Interviewer: The target is 4a-hydroxytetrahydrobiopterin dehydratase from Penicillium: MNCLTSMHLCARHLSKRPFTRLPKLQAPAFPLRQFPRMASSAFQFAEGEDAQQLTRDADALLQQGWAQDGDGMGVTKTFHFKSYFKAVAFVNMIAAESASKKHHPTMTVRIGSVDVHWTTHRPRGFTQKDVTMAQHCDRGADLMGTVDPGQGLKCGPTV

The starting minibinder is: MDPMVKQMARDFTQIALDNFEGIRITGVDVDDERQEITVTLELGEFELTITATEEGAILEFDEF

Computed backbone of the complex, before any changes:
């Protein structure tokens, strides 16, 4: 965010080379050879995936509240529930589908919430399997009944 | 050990046993000082690790 150097300063970065790439004076075609921080606006699709299809599906997931993970190879979403019992039931529904489809998430159950992360390890990257499972998570959450962030009860056994 | 930690470890272990046919518990580590229970389950080259603490539980799936 501190662009700082966006403008004028970039011009002075001329030309030393870190490791043999363009001379810098110019600053690369982009204002900076790459973003100064890790921007994760682009997905890293696994080998063999249909990139156009997956881009559309990933955008739809983002519109449904999923977020790209730090590597760009997966998606994460936090689901909020009114009770621990509902959170456990949600985890059970995801586990059942995970076992059936042989595609597995990382889940973190916290006070009033479940974080779900989908990514594919073989082949490494974002895949259609991740999309399908994320969509299943959204359907399962609708069945359990989620609440808005901050309205959920603490995650914990009350019964 | 905090009953909540025990409850979460039990609940998520049971979910694993119920949904992954043939999965087996291969390890349980109980650390009273950290209030942490770790359960490891395996099915073939597939491993599930459940880590329950006072802050919640993490379920991590891994393939060898």
């Amino acid at each position: 965010m501190n662009c700082l150097t966006s403008m004028h300063l970039c011009a002075r970065h001329l030309s030393k080379r870190p490791f043999t790439r363009l001379p810098k004076l110019q600053a690369p075609a982009f204002p900076l050879r790459q973003f100064p921080r890790m921007a994760s606006s682009a997905f890293q699709f696994a080998e063999g995936e249909d990139a156009q299809q997956l881009t559309r599906d990933a955008d739809a997931l983002l519109q449904q509240g999923w977020a790209q993970d730090g590597d760009g190879m997966g998606v994460t979403k936090t689901f909020h529930f009114k009770s621990y019992f509902k959170a456990v039931a949600f985890v059970n529904m995801i586990a059942a589908e995970s076992a059936s489809k042989k595609h597995h998430p990382t889940m973190t159950v916290r006070i009033g919430s479940v974080d779900v992360h989908w990514t594919t390890h073989r082949p490494r990257g974002f895949t259609q399997k991740d999309v399908t499972m994320a969509q299943h998570c959204d359907r399962g959450a609708d069945l359990m009944g989620t609440v808005d962030p901050g309205q959920g009860l603490k995650c914990g056994p009350t019964v | 050990m905090d009953p909540m930690v025990k409850q979460m470890a039990r609940d998520f272990t049971q979910i694993a046993l119920d949904n992954f046919e043939g999965i087996r518990i291969t390890g349980v580590d109980v650390d009273d000082e950290r209030q942490e229970i770790t359960v490891t389950l395996e099915l073939g080259e597939f491993e599930l690790t459940i880590t329950a603490t006072e802050e919640g539980a993490i379920l991590e799936f891994d393939e060898f």

Designer: All structures and binding effects here come from computer prediction rather than laboratory measurement.

Interviewer: Does the first step, I58P, loosen the binder's hold on the target?

Designer: Yes, the predicted hold is far weaker. I58, in the binder's fourth strand, rests against target T108, and its neighbours make backbone hydrogen bonds to a target strand. With proline, no reliable pose emerges. Its ring restricts the backbone and probably disrupts that pairing.

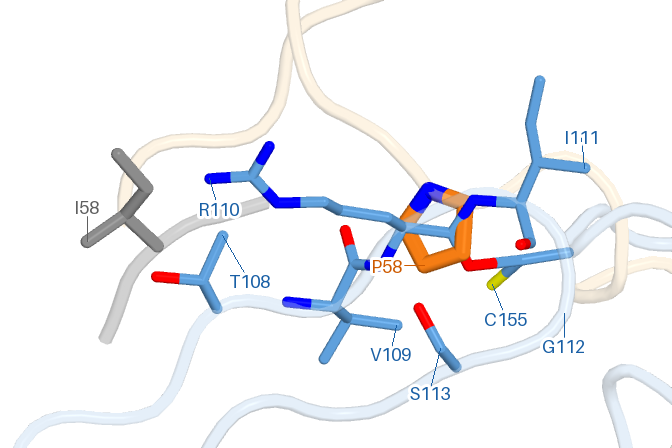
I58P overlaid on the parent's pose near target T108 and V109, with the old side chain gray, the new one orange and target residues blue. Here and below, any dashes link polar atoms that lie close in one sampled model; the discussion ignores those that don't recur across predictions.

Interviewer: What does I58W do to affinity?

Designer: It lowers predicted affinity sharply. Tryptophan still lies against target T108 and adds a hydrogen bond to it, but the binder shifts. The large ring may not fit the original arrangement.

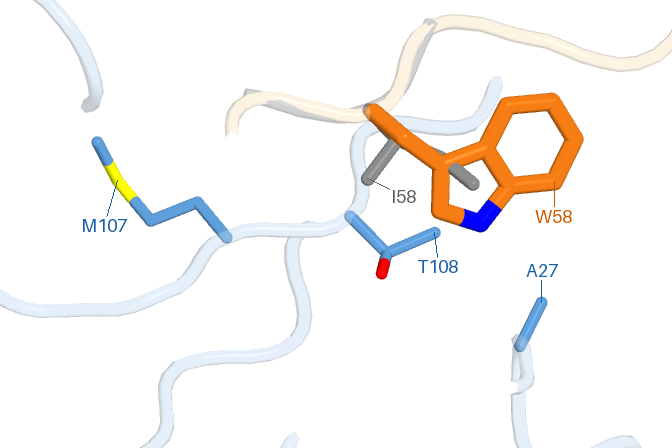
I58W near target M107 and T108, with the parent overlaid on the new pose.

Interviewer: Is L59Y, next along the strand, a gain or a loss?

Designer: A predicted loss. Like leucine, tyrosine packs against target M107 and keeps the backbone hydrogen bond to it. However, the binder moves: its F61 leaves target P105, while its E63 gains a salt bridge to target R122. Tyrosine is probably too bulky here.

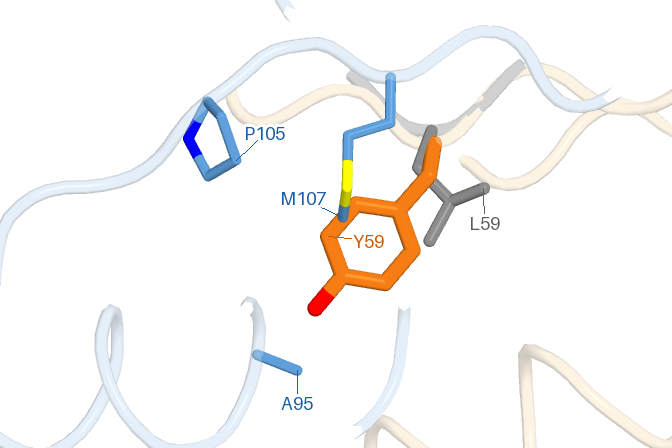
L59Y near target P105 and M107, with the parent overlaid on the new pose.

Interviewer: Is I58M favourable for binding?

Designer: It is predicted to be neutral. Methionine only grazes target M107 and T108, so isoleucine's closer contact with T108 seems dispensable.

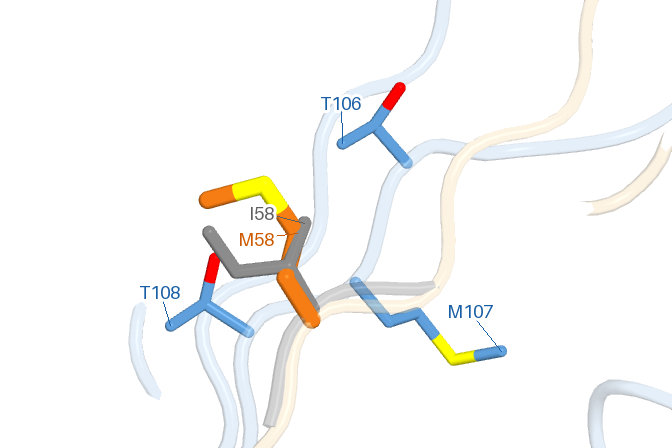
I58M beside target T106, M107 and T108.

Interviewer: What's the verdict on I15R, in the binder's first helix?

Designer: Much weaker predicted binding. I15 sits against V91 and N92 on a target helix, and arginine leaves no dependable pose. A long, charged side chain presumably suits this partly hydrophobic spot poorly.

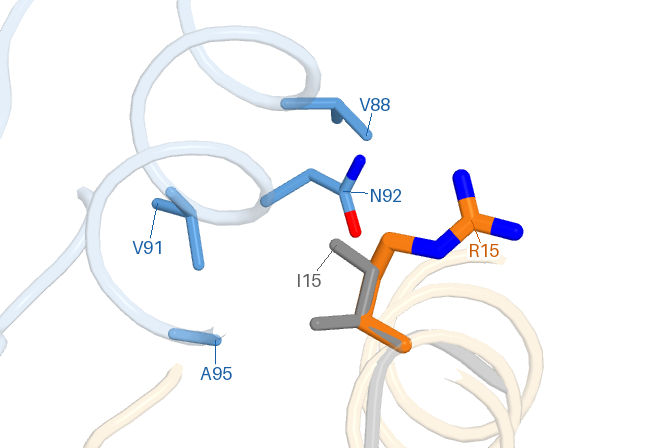
I15R overlaid on the parent's pose near target V91 and N92.

Interviewer: Does L59M reduce the hold?

Designer: Yes, the modelled hold weakens. The backbone hydrogen bond to target M107 survives, but the side-chain packing goes. Together with the tyrosine result, this suggests that leucine's compact, branched shape matters.

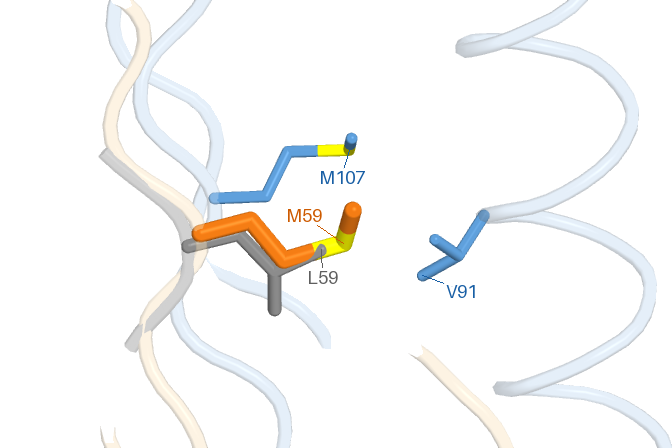
L59M near target V91 and M107.

Interviewer: How does N19L affect affinity?

Designer: Predicted affinity falls steeply. N19, on the first helix, hydrogen-bonds to target N92 and nestles against A95 and A96. Leucine cannot make that bond and keeps only A96. Binder D11 gains packing with target Y84, but I15 loses target V91, and F20 and F46 both lose target H104.

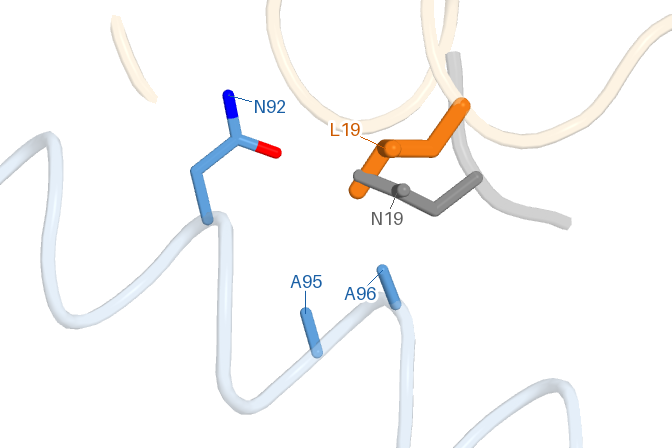
N19L beside target N92, A95 and A96.

Interviewer: Is F20T, in the following loop, a gain or a loss?

Designer: Seemingly neither, by prediction. Phenylalanine lies against target A99 and H104, whereas threonine just brushes A99. The ring apparently contributes little.

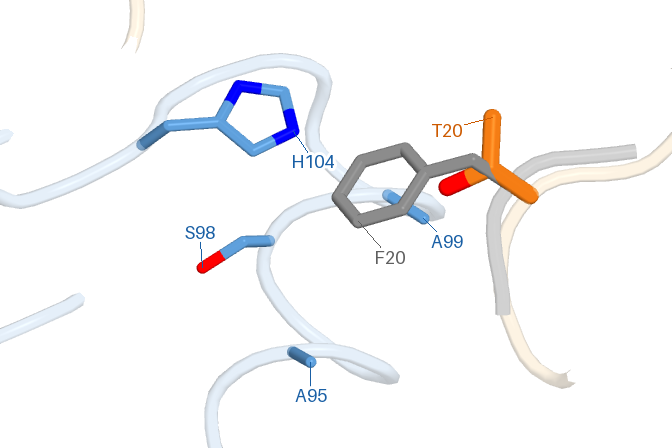
F20T near target A99 and H104.

Interviewer: Is N19I a favourable change?

Designer: No, it is predicted to be very unfavourable. Isoleucine keeps contact with target A95 and A96, but the hydrogen bond to N92 disappears, and binder I15 again loses target V91. Both replacements suggest that asparagine's amide helps seat the helix.

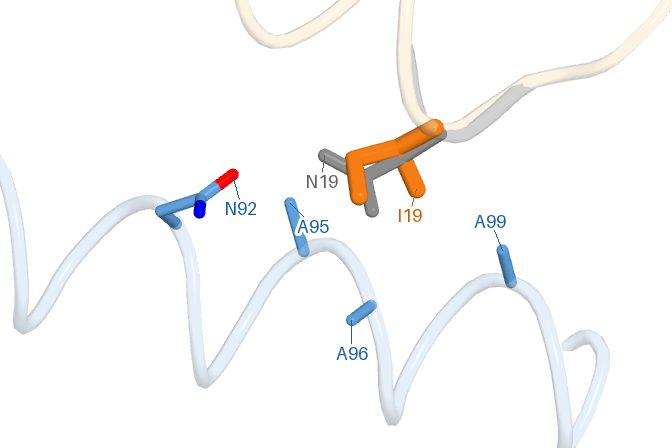
N19I near target N92, A95 and A96, with the parent overlaid on the new pose.

Interviewer: What's the verdict on F64E, at the binder's C-terminus?

Designer: No real change in predicted binding. Phenylalanine only skims target R122. Glutamate could in principle pair with that arginine, but it makes no lasting contact.

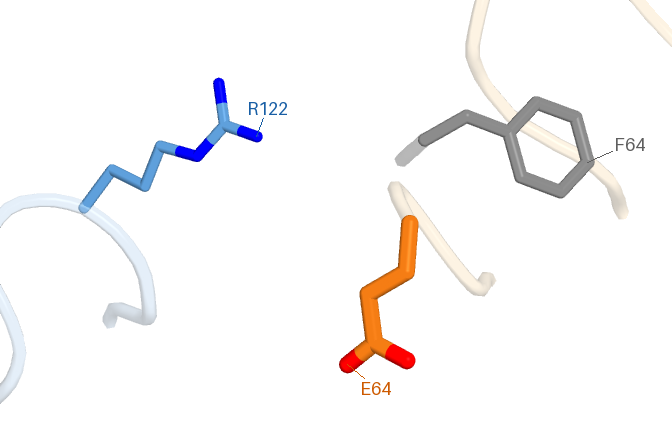
F64E near target R122.

Interviewer: Does A57V, in the fourth strand, weaken the hold?

Designer: Yes, greatly, in the prediction. The backbone hydrogen bond to target V109 remains, but the binder shifts. Its M8 gains target V109, R110 and I111, while its I15 loses target V91 and N92, and its N19 loses the bond to N92. Valine's extra bulk may lever the helix out of place.

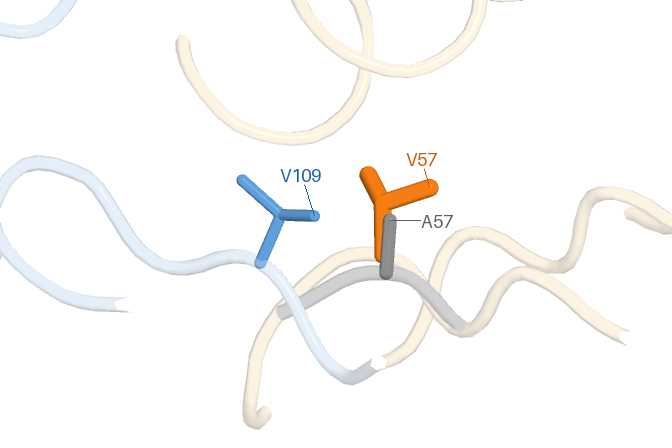
A57V beside target V109, with the parent overlaid on the new pose.

Interviewer: What does I15N do to affinity?

Designer: It cuts predicted affinity drastically. As with arginine, no trustworthy pose replaces the packing against target V91 and N92. Asparagine is small and uncharged, so the common problem is probably the loss of hydrophobic surface.

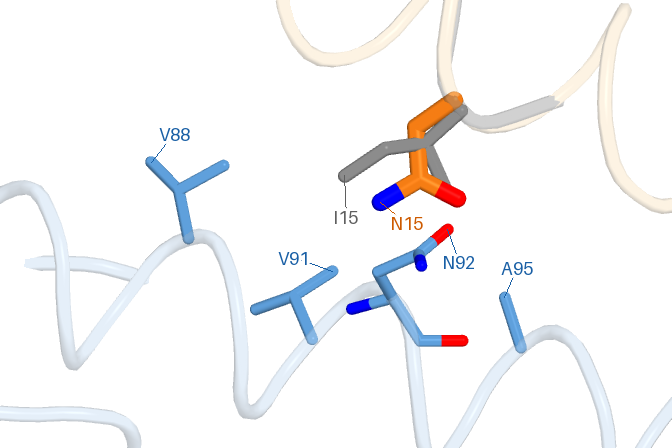
I15N overlaid on the parent's pose near target V91 and N92.

Interviewer: Is E60D, in the fourth strand, a gain or a loss?

Designer: A predicted wash. Glutamate hardly reaches target T106, while aspartate hydrogen-bonds to it. That bond may do little more than replace one to water.

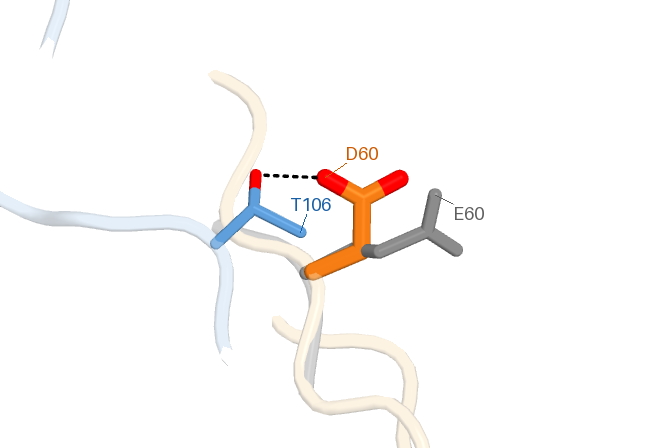
E60D beside target T106.

Interviewer: Is F64Y favourable?

Designer: Yes, binding is predicted to improve, and this becomes the parent. Where phenylalanine skimmed target R122, tyrosine packs against it and forms a hydrogen bond. An aromatic ring with a hydroxyl plausibly suits arginine's flat, polar end. Binder F20 also picks up target S98.

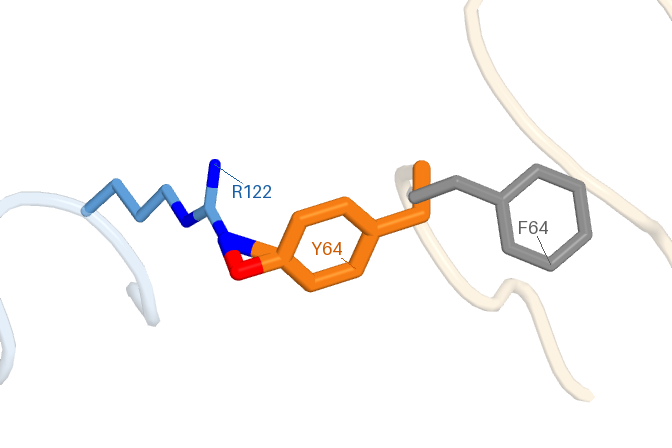
F64Y beside target R122, with the old binder overlaid on the new pose.

Interviewer: What's the verdict on I58T in this new parent?

Designer: Predicted binding is about the same. Threonine trades packing on target T108 for glancing contact with T106, M107 and T108. Like methionine, it is moderately sized and comfortable in a strand, which may be enough here.

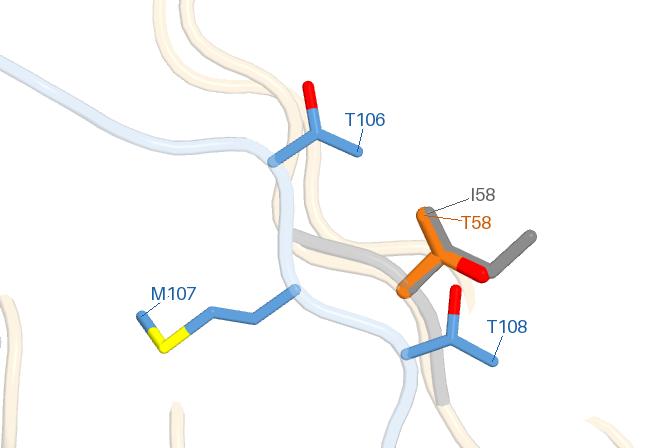
I58T near target T106, M107 and T108, with the parent overlaid on the new pose.

Interviewer: Does E45N, in a binder loop, reduce the hold?

Designer: Yes, the computed hold drops. Glutamate makes only marginal contact with target K102, and asparagine has no stable partner. Lost charge attraction is possible, but the contacts don't really explain this.

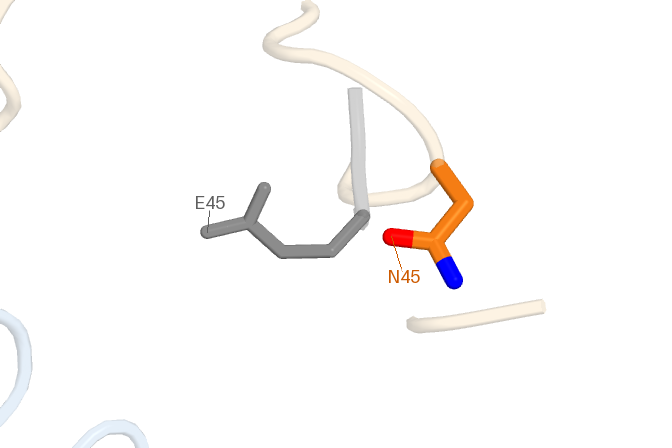
E45N with the parent overlaid on the new pose and no target residue close enough to draw.

Interviewer: What does Q7R, in the first helix, do to affinity?

Designer: Predicted affinity holds steady. Glutamine grazes target Y84, while arginine lies against Y84 and F85. Binder M4 also reaches target I111, and binder Y64 adds a backbone hydrogen bond to target R122. These extra contacts bring no evident benefit.

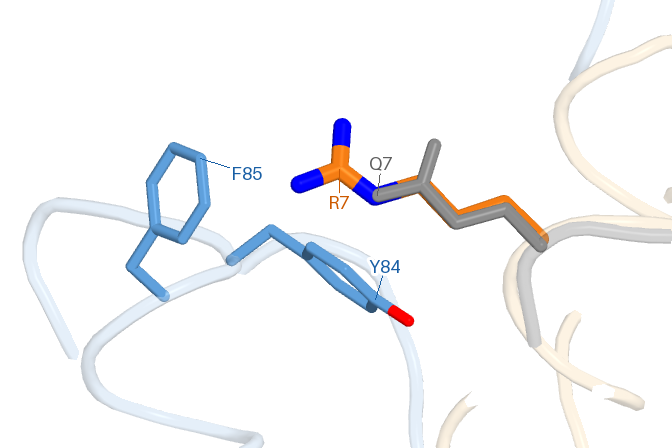
Q7R beside target Y84 and F85.

Interviewer: Is G56E, in the fourth strand, a gain or a loss?

Designer: A predicted gain, so it is carried forward. Glycine scarcely meets target V109, whereas glutamate packs against T108 and forms a salt bridge with R110. Binder D11 gains packing with target Y84, and the new M4 and Y64 contacts seen with Q7R appear again. Since those two brought no benefit then, the charge pairing is the likelier cause.

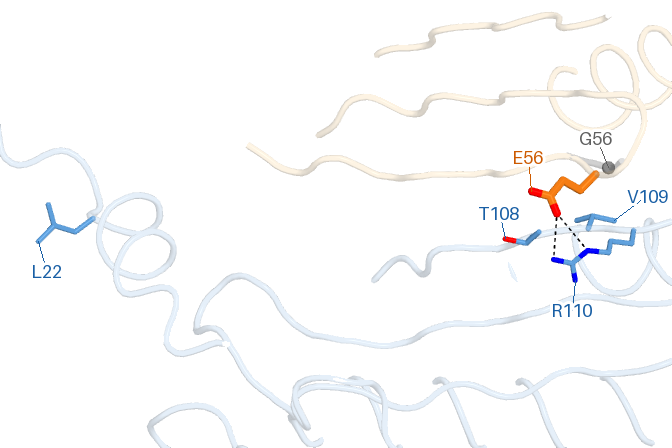
G56E beside target T108, V109 and R110.

Interviewer: Is F61T, further along that strand, favourable?

Designer: No, it is predicted to be unfavourable. Phenylalanine covers target H104 and P105, but threonine reaches only H104. Binder D11 also loses its packing with target Y84, and binder F20 loses target S98. A broad ring seems to suit this loop better.

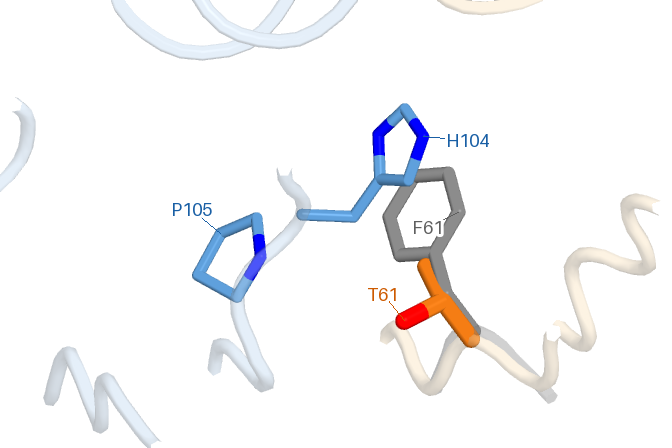
F61T beside target H104 and P105.

Interviewer: Which design comes out best overall?

Designer: The one carrying G56E/F64Y, which has a confidently modelled interface and is predicted to bind far better than the start.

Its sequence is: MDPMVKQMARDFTQIALDNFEGIRITGVDVDDERQEITVTLELGEFELTITATEEEAILEFDEY

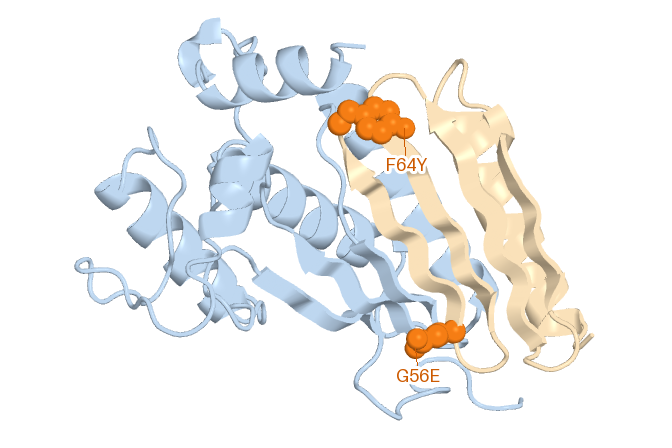
The final complex, with the target pale blue, the binder pale orange and the G56E/F64Y side chains as orange spheres.

Interviewer: What does this target want from a binder?

Designer: The predictions favour a strand and a helix seated together. The binder's strand pairs with target V109 and M107 through a small A57 and a branched, hydrophobic L59, while aromatic F61 covers target H104 and P105. The helix needs hydrophobic I15 against target V91 and the amide of N19 bonded to target N92. Binder M8, D11 and F12 also meet the patch around target Y84 and V88, though no step varies them.

At the edges, the predictions favour glutamate at binder position 56 for target R110, tyrosine at 64 near target R122, and keeping E45. Binder positions 7, 20 and 60 tolerate the replacements tried, and 58 accepts methionine or threonine. They disfavour proline or tryptophan at 58, extra bulk at 57, tyrosine or methionine at 59, a small residue at 61, polar side chains at 15 and hydrophobic ones at 19.